# Substitutions in a minibinder against Minor tail protein G

The target is Minor tail protein G, or possibly one domain of it: MKSFLKTKNVPFCDETITITQLSGLERYDFLDYCSDLPKPDAPDKPAEDASDKELNQYYEAMSAVVKKWERLSFMGQSRLVAYGAKFDIEDLEERHQYIMSSMMPDQVKGLHDEIAKFSGIPLPDLEEETEERVDSEKELEPADPKG

The starting minibinder is: QDDDDLEELFKILRKMFRLFLRLVRKAKKDGSPEAIKALKIFKYLFVDLINDLFVPFDDNDIYFVYHADYLTRLFDRFYAIVRRYDDDDDDDDQ

Here is the predicted structure of the unmutated complex.
Amino acid sequence: MKSFLKTKNVPFCDETITITQLSGLERYDFLDYCSDLPKPDAPDKPAEDASDKELNQYYEAMSAVVKKWERLSFMGQSRLVAYGAKFDIEDLEERHQYIMSSMMPDQVKGLHDEIAKFSGIPLPDLEEETEERVDSEKELEPADPKG
Amino acid sequence: QDDDDLEELFKILRKMFRLFLRLVRKAKKDGSPEAIKALKIFKYLFVDLINDLFVPFDDNDIYFVYHADYLTRLFDRFYAIVRRYDDDDDDDDQ
Repeated sequence: MKSFLKTKNVPFCDETITITQLSGLERYDFLDYCSDLPKPDAPDKPAEDASDKELNQYYEAMSAVVKKWERLSFMGQSRLVAYGAKFDIEDLEERHQYIMSSMMPDQVKGLHDEIAKFSGIPLPDLEEETEERVDSEKELEPADPKG
Repeated sequence: QDDDDLEELFKILRKMFRLFLRLVRKAKKDGSPEAIKALKIFKYLFVDLINDLFVPFDDNDIYFVYHADYLTRLFDRFYAIVRRYDDDDDDDDQ
């Protein structure tokens, strides 16, 4: 049977891997997977008269929630990679586990972004990810007293 | 449509985060009471925004994966800065 899905080779680490576009069915199955992931609840918002200590307790609790969201993001990104890169593994679930257990989060994100773009899946505006804004944060940490 | 609104909200949040960083630099450099008061107000306003952004959107929105990644990175930067500034303030008590 003829496939209308395109493929291309992309560099990955010291290798080259083949990625493919997601089919319409795969795109909807991916969305269903992400929708079915259990999402954590945010901590209760502190009262308007909360002390600084209570605000800091809220931020600490929110930091724990944020770490759960980081895991969900990784699971969703790696799922898209499992659809768009075969790695000589026929079974989708086995492939997904391989990706999650053998790649760092930034590696998964890189492949995810390539496959999403190749599949016509819109990516958010990434101006915030420019190194210029990261550099501004680094400048704040190492206090440079020279004017 | 909901995706467009969320992207616009993130653009606003990026601008607010840049203002927050500018206020932190000014407060660290000058120590002015006005900058410190502005940081407290901004910290509370950010609580409202952060809570709203982690409420689930339409489950068919593929942006969920990217919005979660972006939001968690932004929160980690914000929290690291707030904690460092608050620790300095707590130690001094002066």

All structures and binding effects described here are predicted by computation, and none has been measured.

## Y44E+F75M

This variant gives a predicted loss against the starting design, which remains the template. Binder Y44 rests against target E48 and L55, and F75 against target Y59, M62, S63 and V66. The variant has no reliable binding mode. Placing an acid near target E48 or removing the ring at 75 could each be responsible.

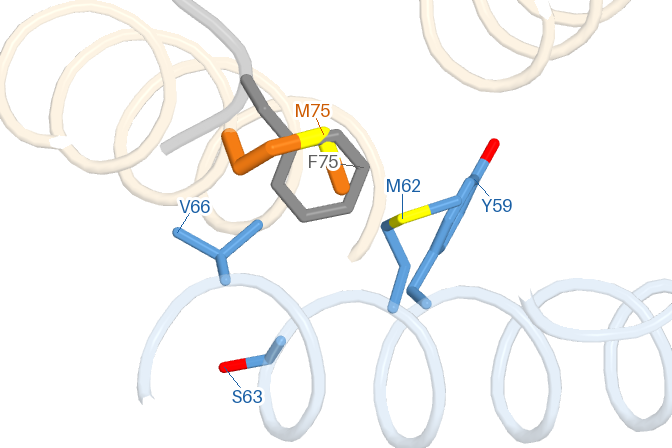
Binder F75M beside target Y59, M62, S63 and V66, with the old side chain gray, the new one orange and target residues blue. These views use one predicted model apiece and draw its polar contacts as dashes; some don't hold up in repeat predictions, and the text doesn't count them.

## F64A

F64A brings a predicted gain and becomes the template. The binder's phenylalanine contacts target C34, K39 and W69, while alanine keeps only W69. Elsewhere, binder R18 forms a salt bridge with target E131. The bulky ring may hinder how the binder settles, so that a smaller side chain serves better despite touching less.

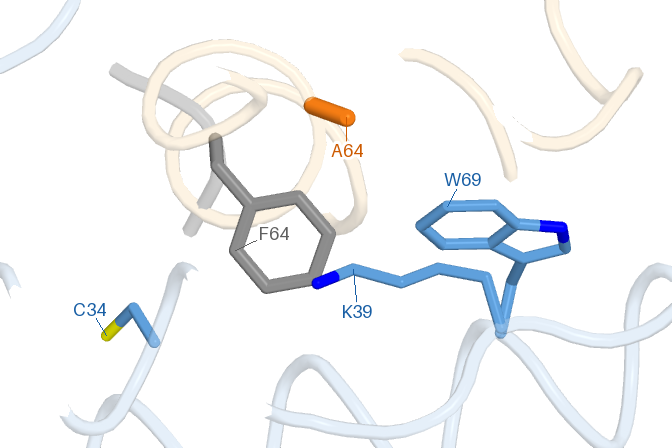
Binder F64A with target C34, K39 and W69.

## F46T

The result is a large predicted loss, and the template stays. Binder F46 only grazes target Y59, yet with threonine the complex cannot be modelled with confidence. That contact hardly explains the effect. The ring may instead support the binder's fold, a role that small, polar threonine would fill poorly.

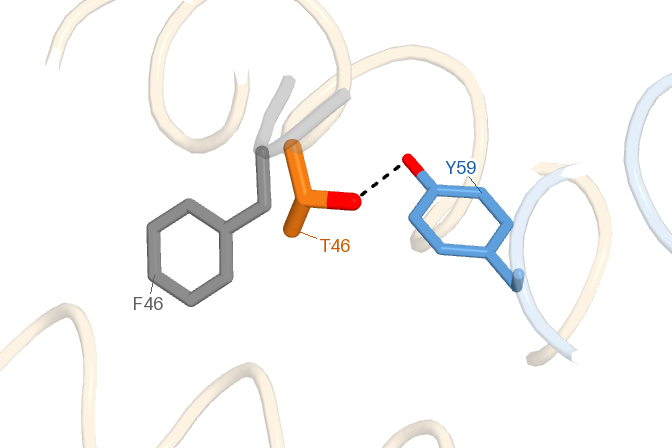
Binder F46T near target Y59.

## F46Y+R73H+F78Y

Together these substitutions cause a large predicted loss and are dropped. In the template, binder R73 forms a salt bridge with target D106, F78 leans on target Y59, and F46 brushes the same residue. No dependable pose remains. Histidine is shorter than arginine and mostly neutral, and each tyrosine adds a hydroxyl that may be hard to accommodate, but their effects cannot be separated.

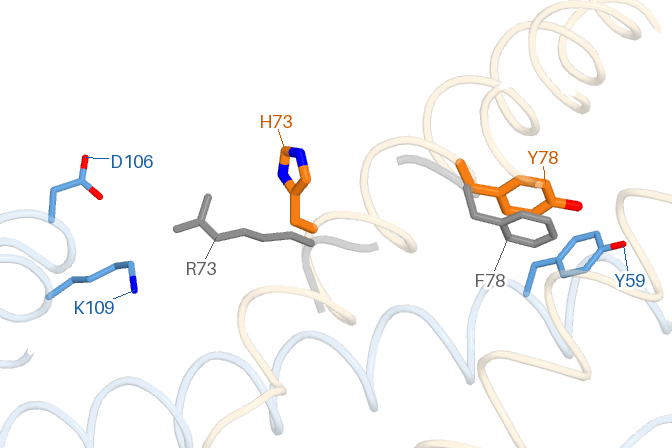
Binder R73H and F78Y with target Y59, D106 and K109.

## R18H+D30I+K43Y

A predicted loss leaves the template unchanged. Binder H18 gives up the salt bridge to target E131. Binder K43 pairs with target D52, hydrogen-bonds to N56 and lies against L55 and Y59, whereas tyrosine merely skims Y59. Position 30 makes no lasting target contact in either form. The binder shifts, plausibly because it has shed positive charges that suit these acidic patches.

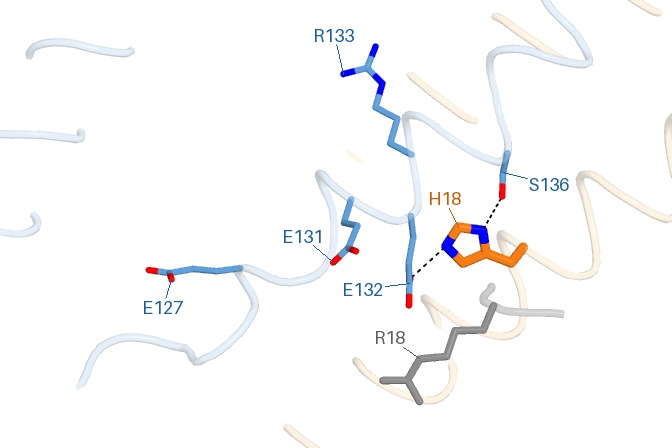
Binder R18H with target E127, E131, E132, R133 and S136.

## V65P+F78Y

This pair produces a large predicted loss and is not kept. Binder V65 touches target C34 and F78 touches target Y59, but the variant finds no convincing placement. Proline lacks a backbone NH and may distort the binder's third helix, although the hydroxyl added at 78 could also contribute.

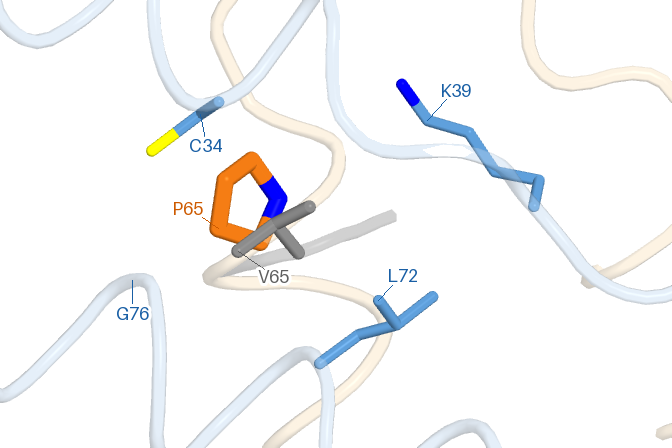
Binder V65P with target C34, K39, L72 and G76.

## F75N

On its own, F75N yields a predicted loss, so phenylalanine stays. The ring covers target Y59, M62, S63 and V66, and with asparagine the pose becomes uncertain. This largely nonpolar helical face probably favors a broad hydrophobic partner, which also fits the earlier variant containing methionine here.

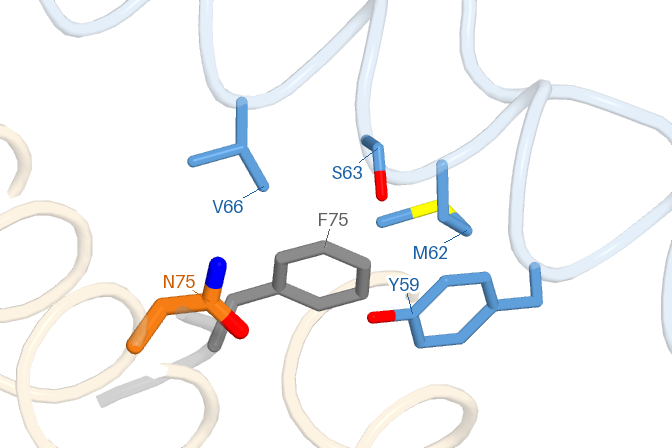
Binder F75N with target Y59, M62, S63 and V66.

## D48E+P56R+A68G

The combination is set aside after a large predicted loss. Binder D48 forms a salt bridge with target K45, A68 lightly touches target W69 and S73, and P56 has no persistent target contact. The variant has no trustworthy pose. Glutamate keeps the charge but alters its reach, while removing a loop proline and putting glycine in a helix may both loosen the binder.

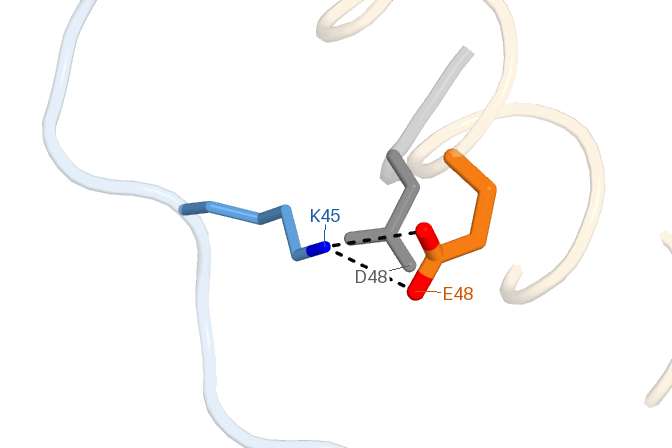
Binder D48E with target K45.

## V47L+F57W

These substitutions deliver a predicted gain, and both enter the template. Binder V47 contacts target P46, L55, Y58 and Y59. Leucine keeps the tyrosines and reaches M62 in place of P46 and L55. Binder W57 lies against target W69, as phenylalanine does. The pose shifts, and binder D48 gains a hydrogen bond to target Y58 while R18 loses its bridge to target E131. Larger hydrophobic side chains may fill this surface better, though neither substitution is tested alone.

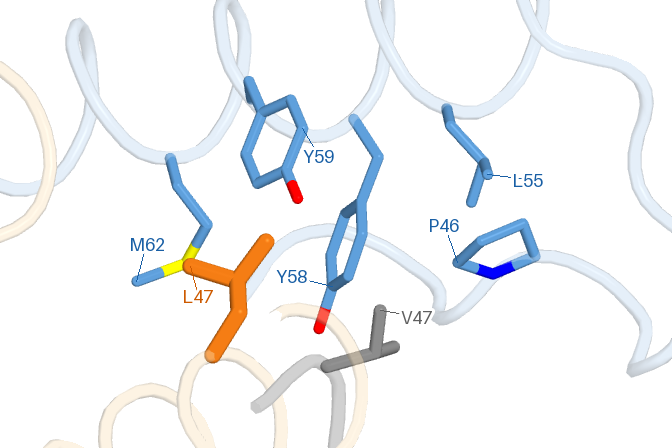
Binder V47L with target P46, L55, Y58, Y59 and M62.

## D69N

A large predicted loss follows D69N, and the template keeps its aspartate. Binder D69 forms a salt bridge with target K109. Asparagine is nearly the same shape but uncharged, and it leaves the complex without a well-defined pose. The negative charge is therefore probably what matters here.

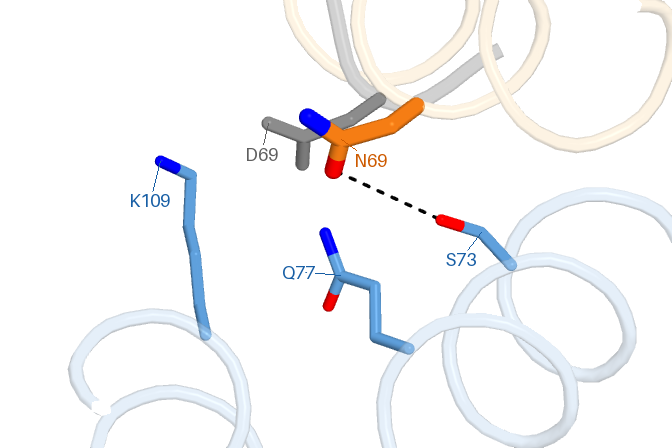
Binder D69N with target S73, Q77 and K109.

## Y70L

Y70L shows a predicted loss and is discarded. Both tyrosine and leucine touch target L126. Elsewhere, binder V65 loses contact with target G76 and Q77, while D48 gains a salt bridge to target K45. The local contact does not explain the outcome, but the ring may help position the binder's third helix.

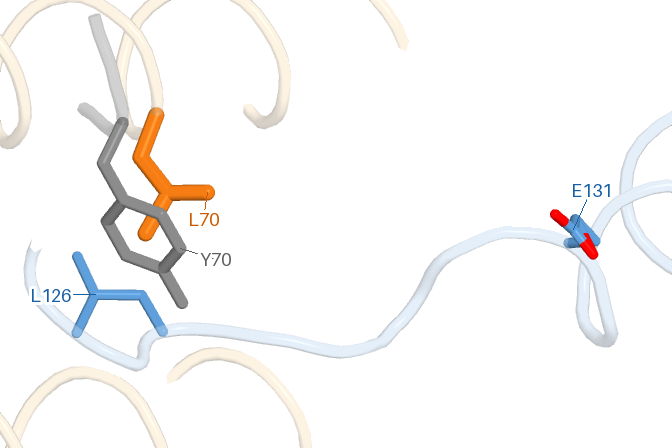
Binder Y70L with target L126 and E131.

## R14N+D69N+V82M

Here the outcome is a large predicted loss, with no change of template. Binder R14 has no consistent target contact, D69 pairs with target K109, and V82 rests on target Y59. No reliable complex emerges. D69N alone has a similar effect, so this variant says little about the other substitutions.

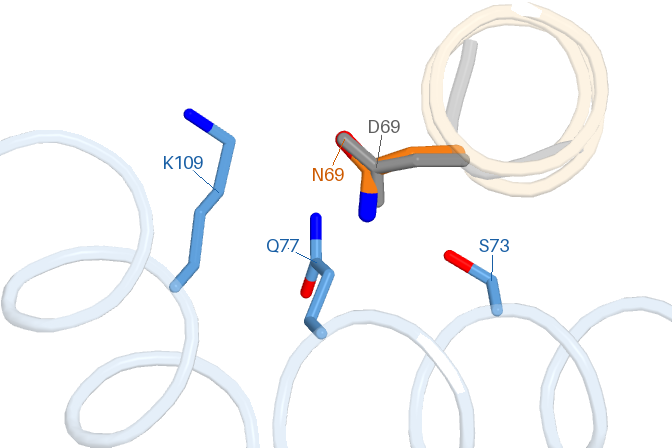
Binder D69N shown with target S73, Q77 and K109.

## Y44R

Y44R gives a large predicted gain and joins the template. The binder's tyrosine hydrogen-bonds to the backbone of target P46 and contacts P46, L55 and Y58. Arginine retains the P46 interactions and adds a hydrogen bond to the backbone of target A47. Its long side chain, rich in hydrogen-bond donors, seems suited to this loop's carbonyls. Positive charge may also help near target E48, consistent with the earlier predicted loss for the variant containing glutamate at 44.

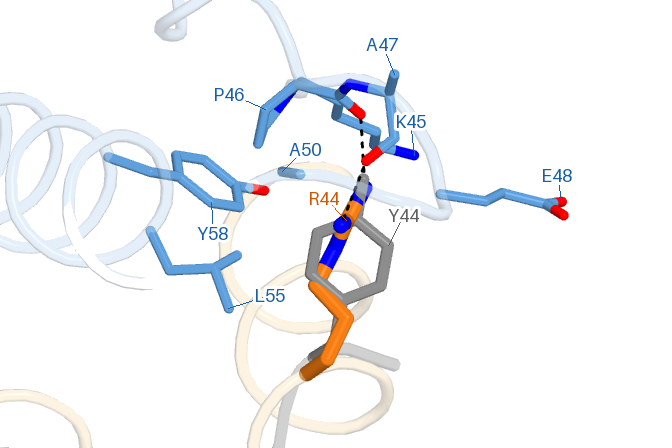
Binder Y44R with target K45, P46, A47, E48, A50, L55 and Y58.

## I50L+I62V+A80K

This set makes a predicted gain and is carried forward. Binder L50 touches target M62 more lightly than isoleucine does. Binder V62 keeps target L31 and exchanges F30 for I121. Binder K80 forms a salt bridge with target E141, where alanine has no lasting contact. That charge pair is a plausible contributor, but the three substitutions share the credit.

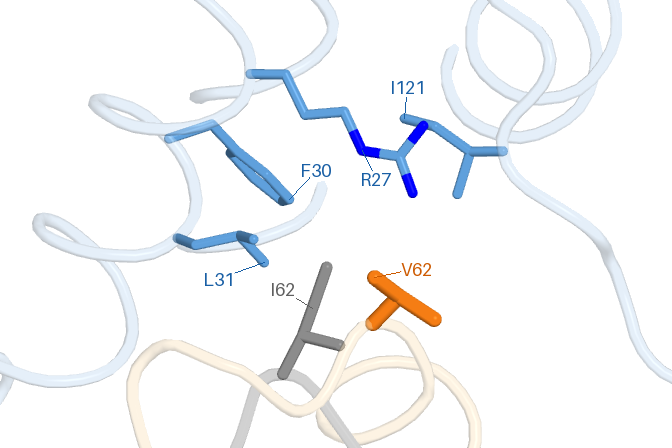
Binder I62V with target R27, F30, L31 and I121.

## R14M+I41F+D61P

The variant incurs a predicted loss, so the template stands. Binder R14 now lies against target E128, whereas methionine only brushes E129. Position 41 stays clear of the target, and P61 sits more closely on target L31 than aspartate does. Losing a positive charge beside an acidic stretch may outweigh that closer contact, though effects on the binder's fold are also possible.

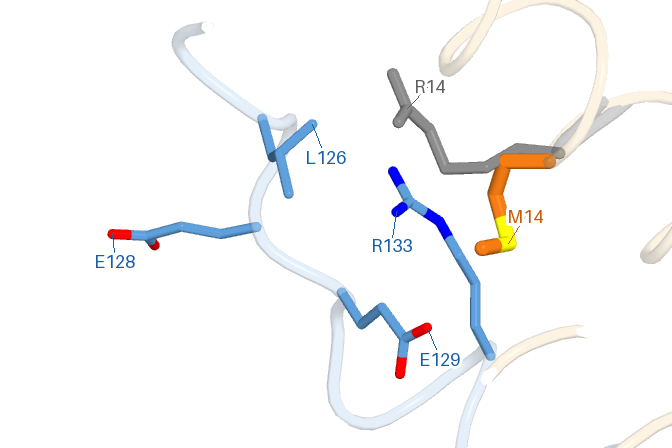
Binder R14M with target L126, E128, E129 and R133.

## The resulting design

The best design carries Y44R+V47L+I50L+F57W+I62V+F64A+A80K and shows a large predicted gain over the start, with a confidently modelled interface.

Its sequence is: QDDDDLEELFKILRKMFRLFLRLVRKAKKDGSPEAIKALKIFKRLFLDLLNDLFVPWDDNDVYAVYHADYLTRLFDRFYKIVRRYDDDDDDDDQ

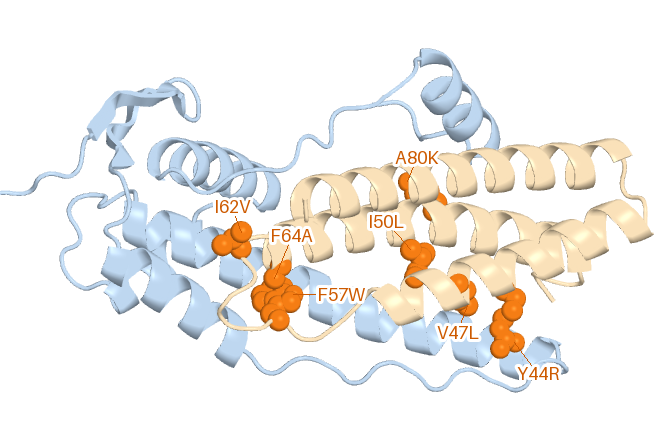
The whole final complex, with the target pale blue, the binder pale orange and side chains that differ from the start as orange spheres.

## What this target wants from a binder

The predictions favor hydrophobic cover for the target helix bearing Y58, Y59, M62, V66 and W69. Binder L47, F54, W57, F75 and F78 supply it, with the most direct evidence for phenylalanine at 75. Alanine is preferred to phenylalanine at binder position 64, so more bulk does not always help.

Around this surface, the predictions favor matched polar groups. The clearest cases are binder R44, donating hydrogen bonds to the backbone of target P46 and A47, and binder D69, pairing with target K109. Salt bridges from binder R73 to target D106 and from binder K80 to target E141 also belong to the best design, though neither is tested alone.

The substitutions to avoid, by these predictions, are neutralizing binder D69, making position 75 small and polar, and trading the rings at 46 and 70 for threonine and leucine. Proline at 65, glycine at 68 and the removal of positive charges facing target acids are also suspect, but that evidence comes only from combined substitutions.